Mutational analysis of a nanobody against fructose-6-phosphate aldolase

The nanobody covered a surface of β-strands and adjoining loops on fructose-6-phosphate aldolase from Bacteroidota, where aliphatic and aromatic side chains lay among arginines and lysines. All structures were computed, and every change in binding was judged from the predicted interface rather than measured.

Target sequence, possibly a single domain of the enzyme: MYIIKVKGKAKIPDYIQLRDDNFVLIAYFRADRPLKNLDKYGLEGKEEALQEVINQLPFGKIQALDI

Starting nanobody: EVQLLESGGGEVQPGGSLRLSCAASGFTISNYILSWYRQAPGKQREWVSTIDIPGSTLYAESVKGRFTISRDNAKNTLYLQMSSLRAEDTAVYYCAAEEIKFDYDDDEAIVGRTYWGQGTLVTVKP

This is the structural model for those sequences.
Amino acid sequence: MYIIKVKGKAKIPDYIQLRDDNFVLIAYFRADRPLKNLDKYGLEGKEEALQEVINQLPFGKIQALDI
Amino acid sequence: EVQLLESGGGEVQPGGSLRLSCAASGFTISNYILSWYRQAPGKQREWVSTIDIPGSTLYAESVKGRFTISRDNAKNTLYLQMSSLRAEDTAVYYCAAEEIKFDYDDDEAIVGRTYWGQGTLVTVKP
Repeated sequence: MYIIKVKGKAKIPDYIQLRDDNFVLIAYFRADRPLKNLDKYGLEGKEEALQEVINQLPFGKIQALDI
Repeated sequence: EVQLLESGGGEVQPGGSLRLSCAASGFTISNYILSWYRQAPGKQREWVSTIDIPGSTLYAESVKGRFTISRDNAKNTLYLQMSSLRAEDTAVYYCAAEEIKFDYDDDEAIVGRTYWGQGTLVTVKP
């Protein structure tokens, strides 16, 4: 699974993309909102770990998500 | 019927340039996250570049500074301008469109289907 933070424009906020091992998009959510509904991505109970990854992630970097 | 059709592939010398096109029909590209992927012989498909719905662009490290993704919403067409081409860029290039449905009540986005083109071959001569 991969994570990318995408910089927003104008009134559009920054977004997070989660992508599978085949680089298919599986999640698209605002970077500035509380994490929710993580069970559908297999990340239930990992809200704090994921938030820390998002906080430190540079825009446009493809990063393996190992949490 | 949703279709994506790539064109513009061909043979080039190292250091050359090509512009790939991906014509979309059956949907409006402005509501989709659009990407280019490539697959070299004997290798797994790899992500190349993405332009998201607001128009922000992302590039794989291997192509950053050499490739430019763009779109023309009036022509319903996605582009990849490739320059400073190298032998390692030889691959079949695919466009993809990822549907996003916004839930305006919660500001959550729902990821829909991914649509794929047939591919266009780019060969960079040794």

Residues were numbered sequentially along each chain. At the start, binder framework residues W47 and L58 covered a patch including target I4, F23 and I62, while CDR2 reached target K7 and I12. Binder I33, I100 and A109 gathered around target Y28, and binder E98 paired with target R19. Each trial mutated the best design so far, termed the parent.

(1) Following P54L, predicted binding was essentially unaltered. The CDR2 proline had rested against target I12. Leucine kept that contact and added a backbone hydrogen bond to target K9, but binder S56 lost its bond to target K7 and binder L58 left target V6. Gains and losses may have cancelled, and the parent was retained.

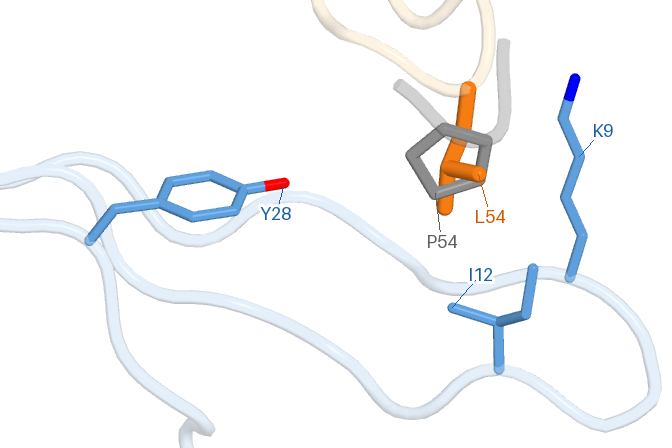
P54L beside target K9, I12 and Y28, with the old side chain in gray, the new in orange and target residues in blue. Only one of the repeated predictions is pictured each time, with dashes for its possible hydrogen bonds; the discussion ignores those that don't recur across predictions.

(2) With P54L/I110T in place, the binder was predicted to outperform the parent. Binder L54 again bonded to target K9 and now lay against G8 and K9 as well as I12. Neither residue at CDR3 position 110 made lasting target contact. Since P54L alone had been neutral, the threonine may have acted indirectly, by itself or together with the leucine. Both mutations were carried forward.

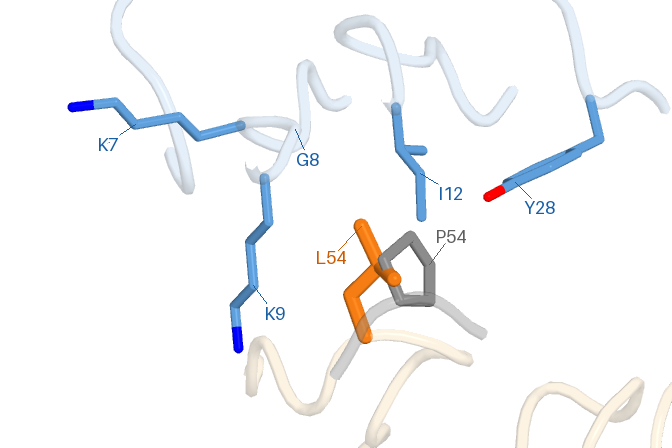
P54L among target K7, G8, K9, I12 and Y28.

(3) For I100F/D107Y, the prediction was that binding held steady. In CDR3, phenylalanine extended the isoleucine's contact with target Y28 to I12 and Y15, and tyrosine leaned on target R33, which the aspartate had only grazed. The binder shifted, however, losing contacts that included those of its I33 with target Y28 and its L58 with target I4. The larger rings apparently traded one set of contacts for another, and neither was kept.

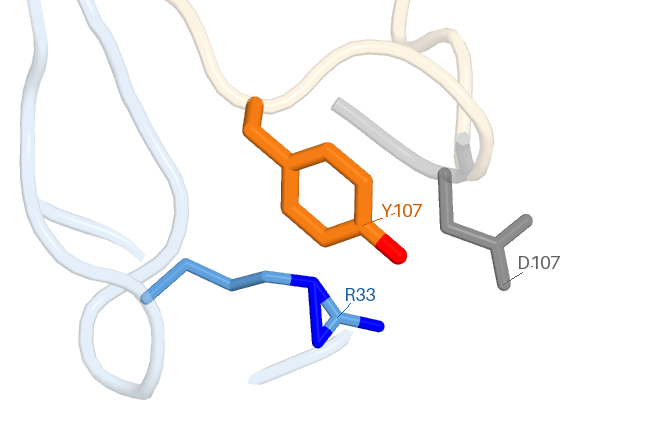
D107Y near target R33, with the old binder superimposed on the new pose.

(4) S30R seemed inconsequential for modelled binding. Neither serine nor arginine at this CDR1 position engaged the target consistently, which probably explained why the added charge was tolerated. The parent stood.

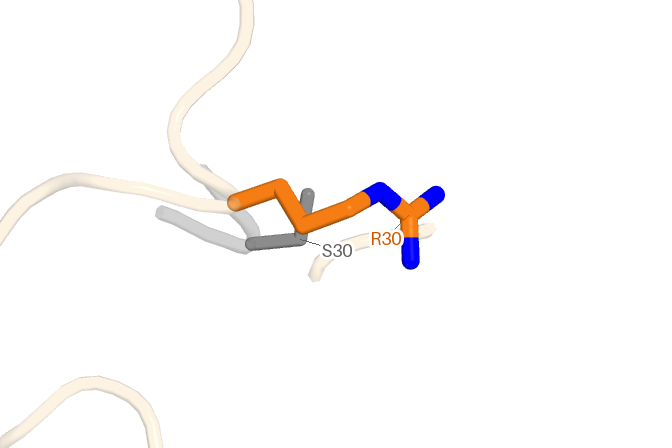
S30R, with no target residue near enough to be drawn.

(5) The D107G variant was predicted to bind more strongly than the parent. The aspartate had only brushed target R30 and R33, whereas the glycine backbone formed a hydrogen bond to target Y15. Neighbouring binder D106 also gained a backbone hydrogen bond to target R30. Glycine permits conformations that other residues resist, and may have let CDR3 settle against the surface. The mutation was adopted.

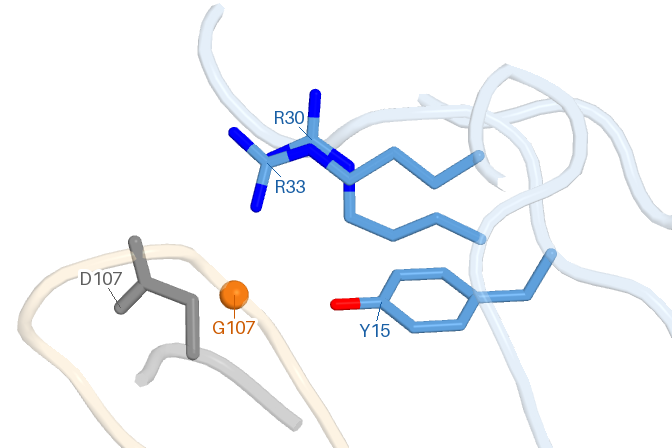
D107G with target Y15, R30 and R33.

(6) E108D was examined next and had no clear effect on predicted binding. The CDR3 glutamate had formed a salt bridge with target R33, and the shorter aspartate bridged both R33 and K36. Either acid appeared to suit this basic patch, and the parent was unchanged.

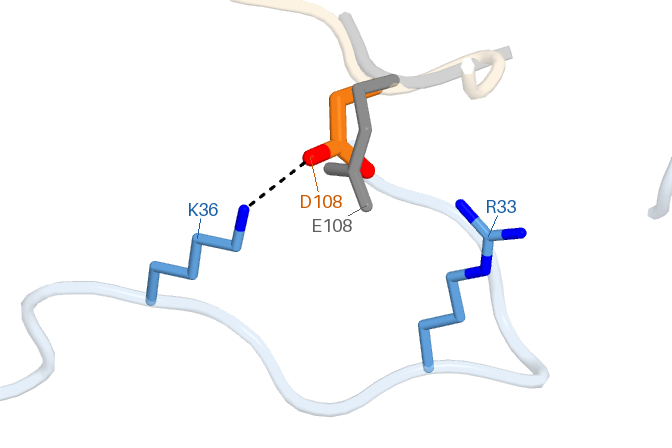
E108D beside target R33 and K36.

(7) Following E108Y, computed binding was reduced. Tyrosine lay against target F29 and K36 and hydrogen-bonded to the backbone of P34 and K36, but gave up the salt bridge to R33. The backbone bonds from binder D106 and G107 to target R30 and Y15 also disappeared. The new contacts seemingly could not replace this polar network, so glutamate stayed.

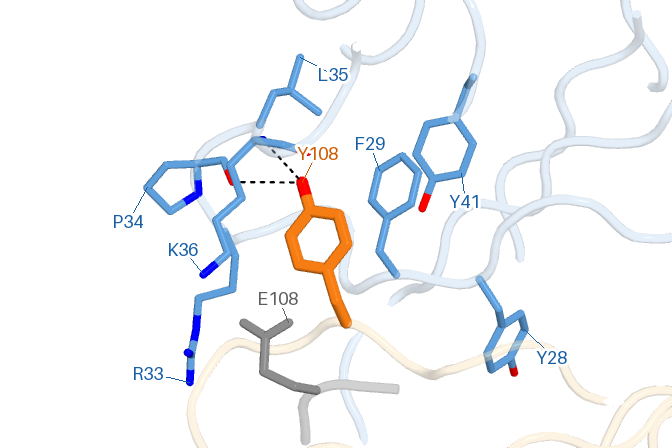
E108Y among target residues including F29, R33, P34 and K36.

(8) With E98W in place, the binder fell far below the parent in predicted binding. This CDR3 glutamate had made a salt bridge with target R19 while both touching L25 and hydrogen-bonding to its backbone. Tryptophan offered only packing against target V24 and L25. Although binder T50 picked up a hydrogen bond to target R19, losing the carboxylate was probably costly, and the mutation was discarded.

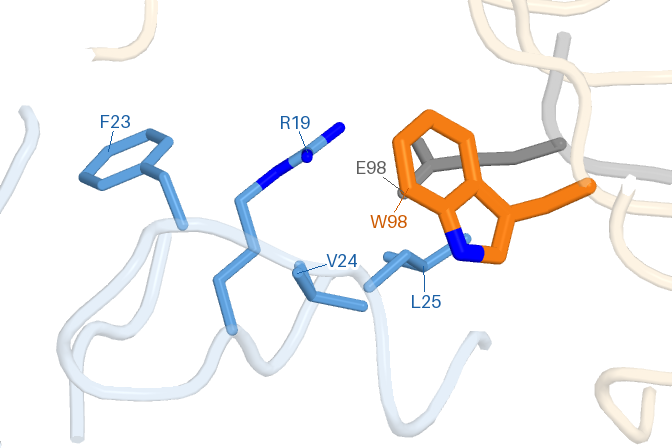
E98W with target R19, F23, V24 and L25.

(9) For I33V, the prediction was that binding deteriorated sharply. The CDR1 isoleucine had pressed against target Y28, whereas valine, one carbon smaller, touched target L25 instead. Isoleucine's reach may have mattered, but its Y28 contact had also vanished in trial 3 without a net penalty, so the contacts did not fully explain so large a loss. Isoleucine was retained.

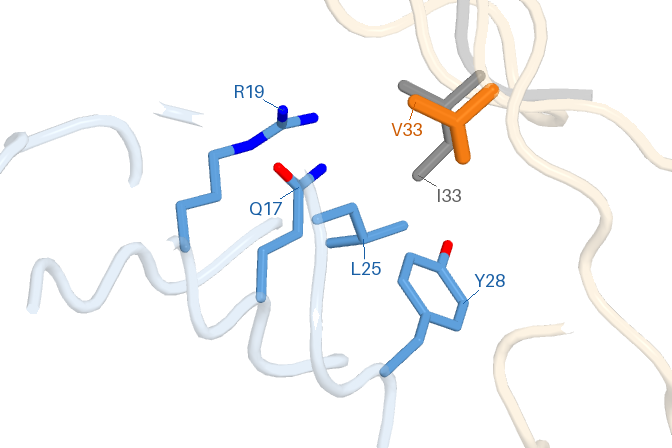
I33V near target Q17, R19, L25 and Y28.

(10) Placed in the parent, E98L/V111A appeared highly unfavorable to predicted binding. It removed the acid that paired with target R19 and shortened a CDR3 side chain that had covered target L25 and A27. The binder could not be placed reliably, so no new contacts could be described, nor the damage divided between the mutations. Both were dropped.

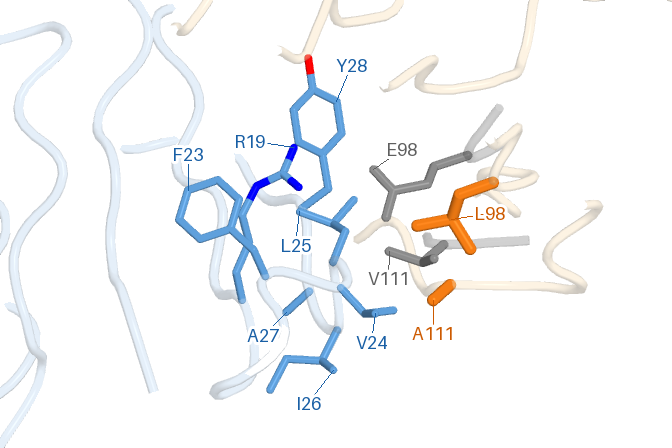
E98L/V111A with target residues including R19, L25 and A27.

(11) The E98V variant was predicted to bind more weakly than the parent. Valine preserved nonpolar contact with target L25, but its side chain could neither pair with R19 nor bond to the L25 backbone. A new salt bridge between binder D106 and target K36 apparently did not compensate, and the parent was kept.

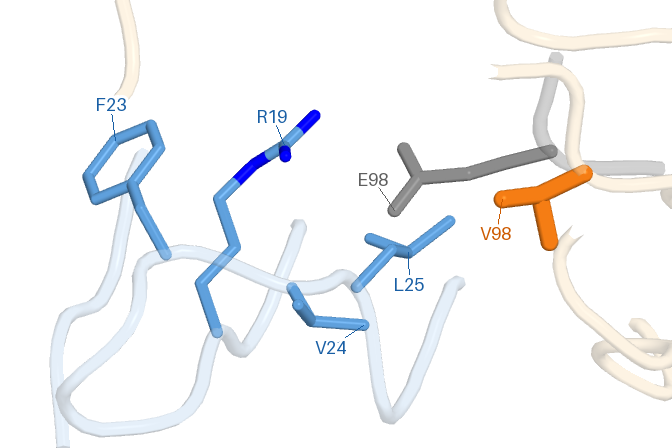
E98V beside target R19, F23, V24 and L25.

(12) F102N was tested next and lowered predicted binding. The CDR3 phenylalanine had nestled against target Y15 and Y28, while the small, polar asparagine found no stable partner. Backbone hydrogen bonds further along CDR3 also rearranged. The two tyrosines probably favored a broad nonpolar neighbour, and the mutation was not kept.

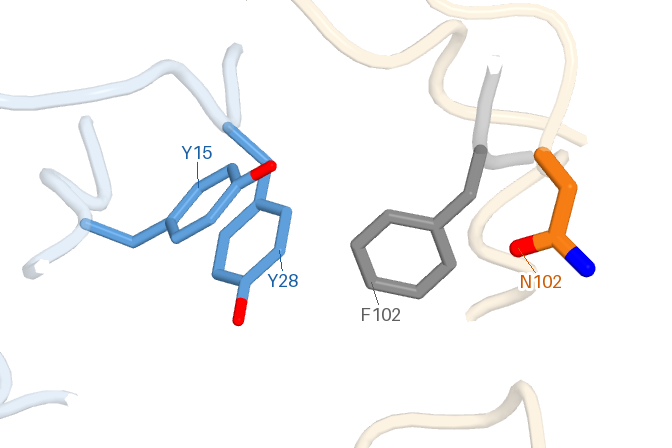
F102N with target Y15 and Y28.

(13) Following S56R/Y59H, modelled binding was about the same. In CDR2, arginine turned the serine's marginal contact with target V6 into packing and hydrogen-bonded to the backbone of K7. Histidine lost the tyrosine's faint contact with target I62, and binder L54 left target G8. The exchange brought no net benefit, and neither mutation was adopted.

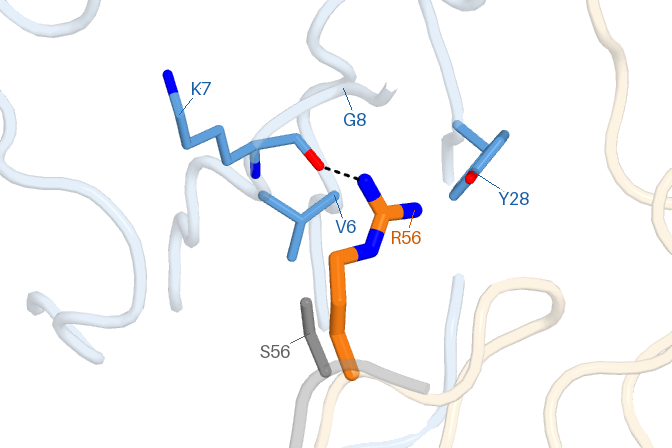
S56R near target V6, K7, G8 and Y28.

(14) With E98I in place, the binder was predicted to underperform the parent by a wide margin. Like valine, isoleucine touched target L25 but lacked both polar interactions of the glutamate, again suggesting that packing could not stand in for the carboxylate. The contacts did not explain why it fared worse than valine. The parent remained.

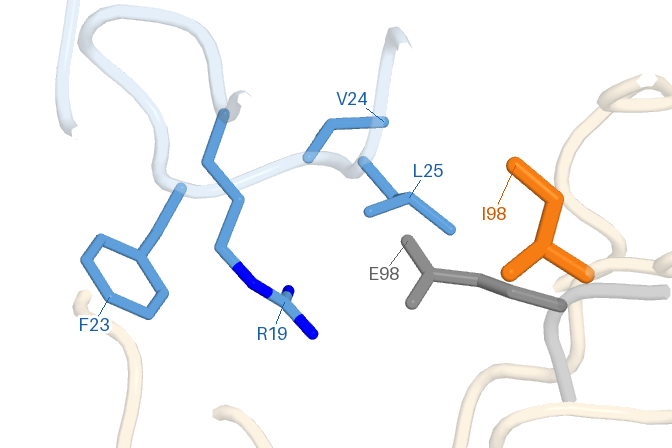
E98I with target R19, F23, V24 and L25.

(15) For D52L, predicted binding held level. The CDR2 aspartate had scarcely reached target V6 and Q17. Leucine made firmer contact with V6 but offered Q17 no polar partner, and binder L58 withdrew from target I4 and G60. The mutation was set aside.

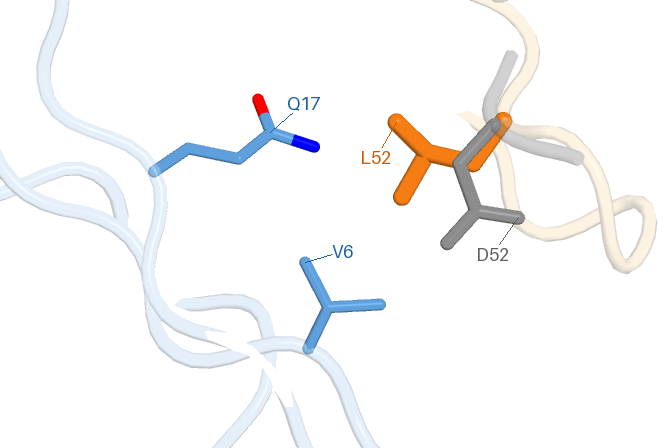
D52L beside target V6 and Q17.

(16) D52Q appeared strongly favorable to predicted binding. Where aspartate had made only glancing contact, glutamine rested against target V6 and hydrogen-bonded to target Q17. Because leucine had reached V6 without benefit, the gain plausibly came from an amide on a side chain long enough to engage Q17 while sparing neighbouring contacts. The mutation was adopted.

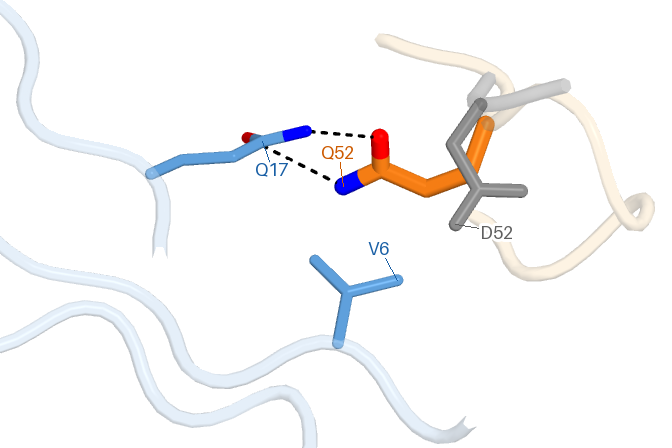
D52Q beside target V6 and Q17.

The best design overall carried D52Q/P54L/D107G/I110T. Its interface was modelled with confidence, and its predicted binding was far better than that of the starting nanobody.

Final sequence: EVQLLESGGGEVQPGGSLRLSCAASGFTISNYILSWYRQAPGKQREWVSTIQILGSTLYAESVKGRFTISRDNAKNTLYLQMSSLRAEDTAVYYCAAEEIKFDYDDGEATVGRTYWGQGTLVTVKP

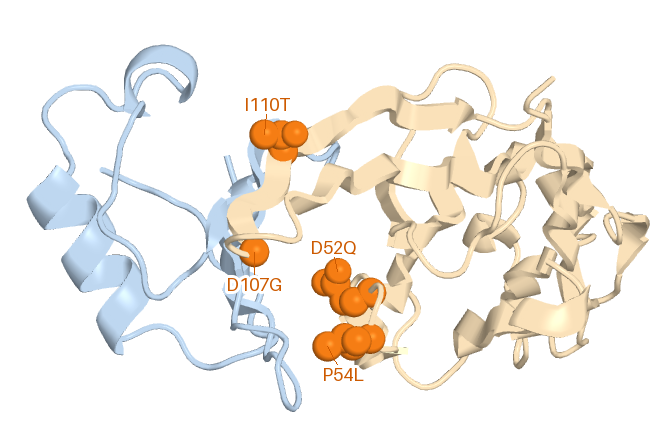
The final complex, with the target in pale blue, the binder in pale orange and side chains that differ from the start as orange spheres.

Taken together, the predictions favored a binder that combined nonpolar cover with a few well-placed polar groups. Chief among these were glutamate at binder position 98, facing target R19 and the L25 backbone, and glutamine at position 52, spanning target V6 and Q17. They also favored binder I33 against target Y28, binder F102 against target Y15 and Y28, glycine at position 107, and an acid at position 108 near target R33. Leucine at binder position 54 was part of a gain only alongside threonine at 110. Framework Y37, W47 and L58 covered the region around target F23, although their importance was not tested. The changes to avoid, by these predictions, were hydrophobic replacements for binder E98, valine at position 33, a small polar residue at 102 and tyrosine in place of the acid at 108.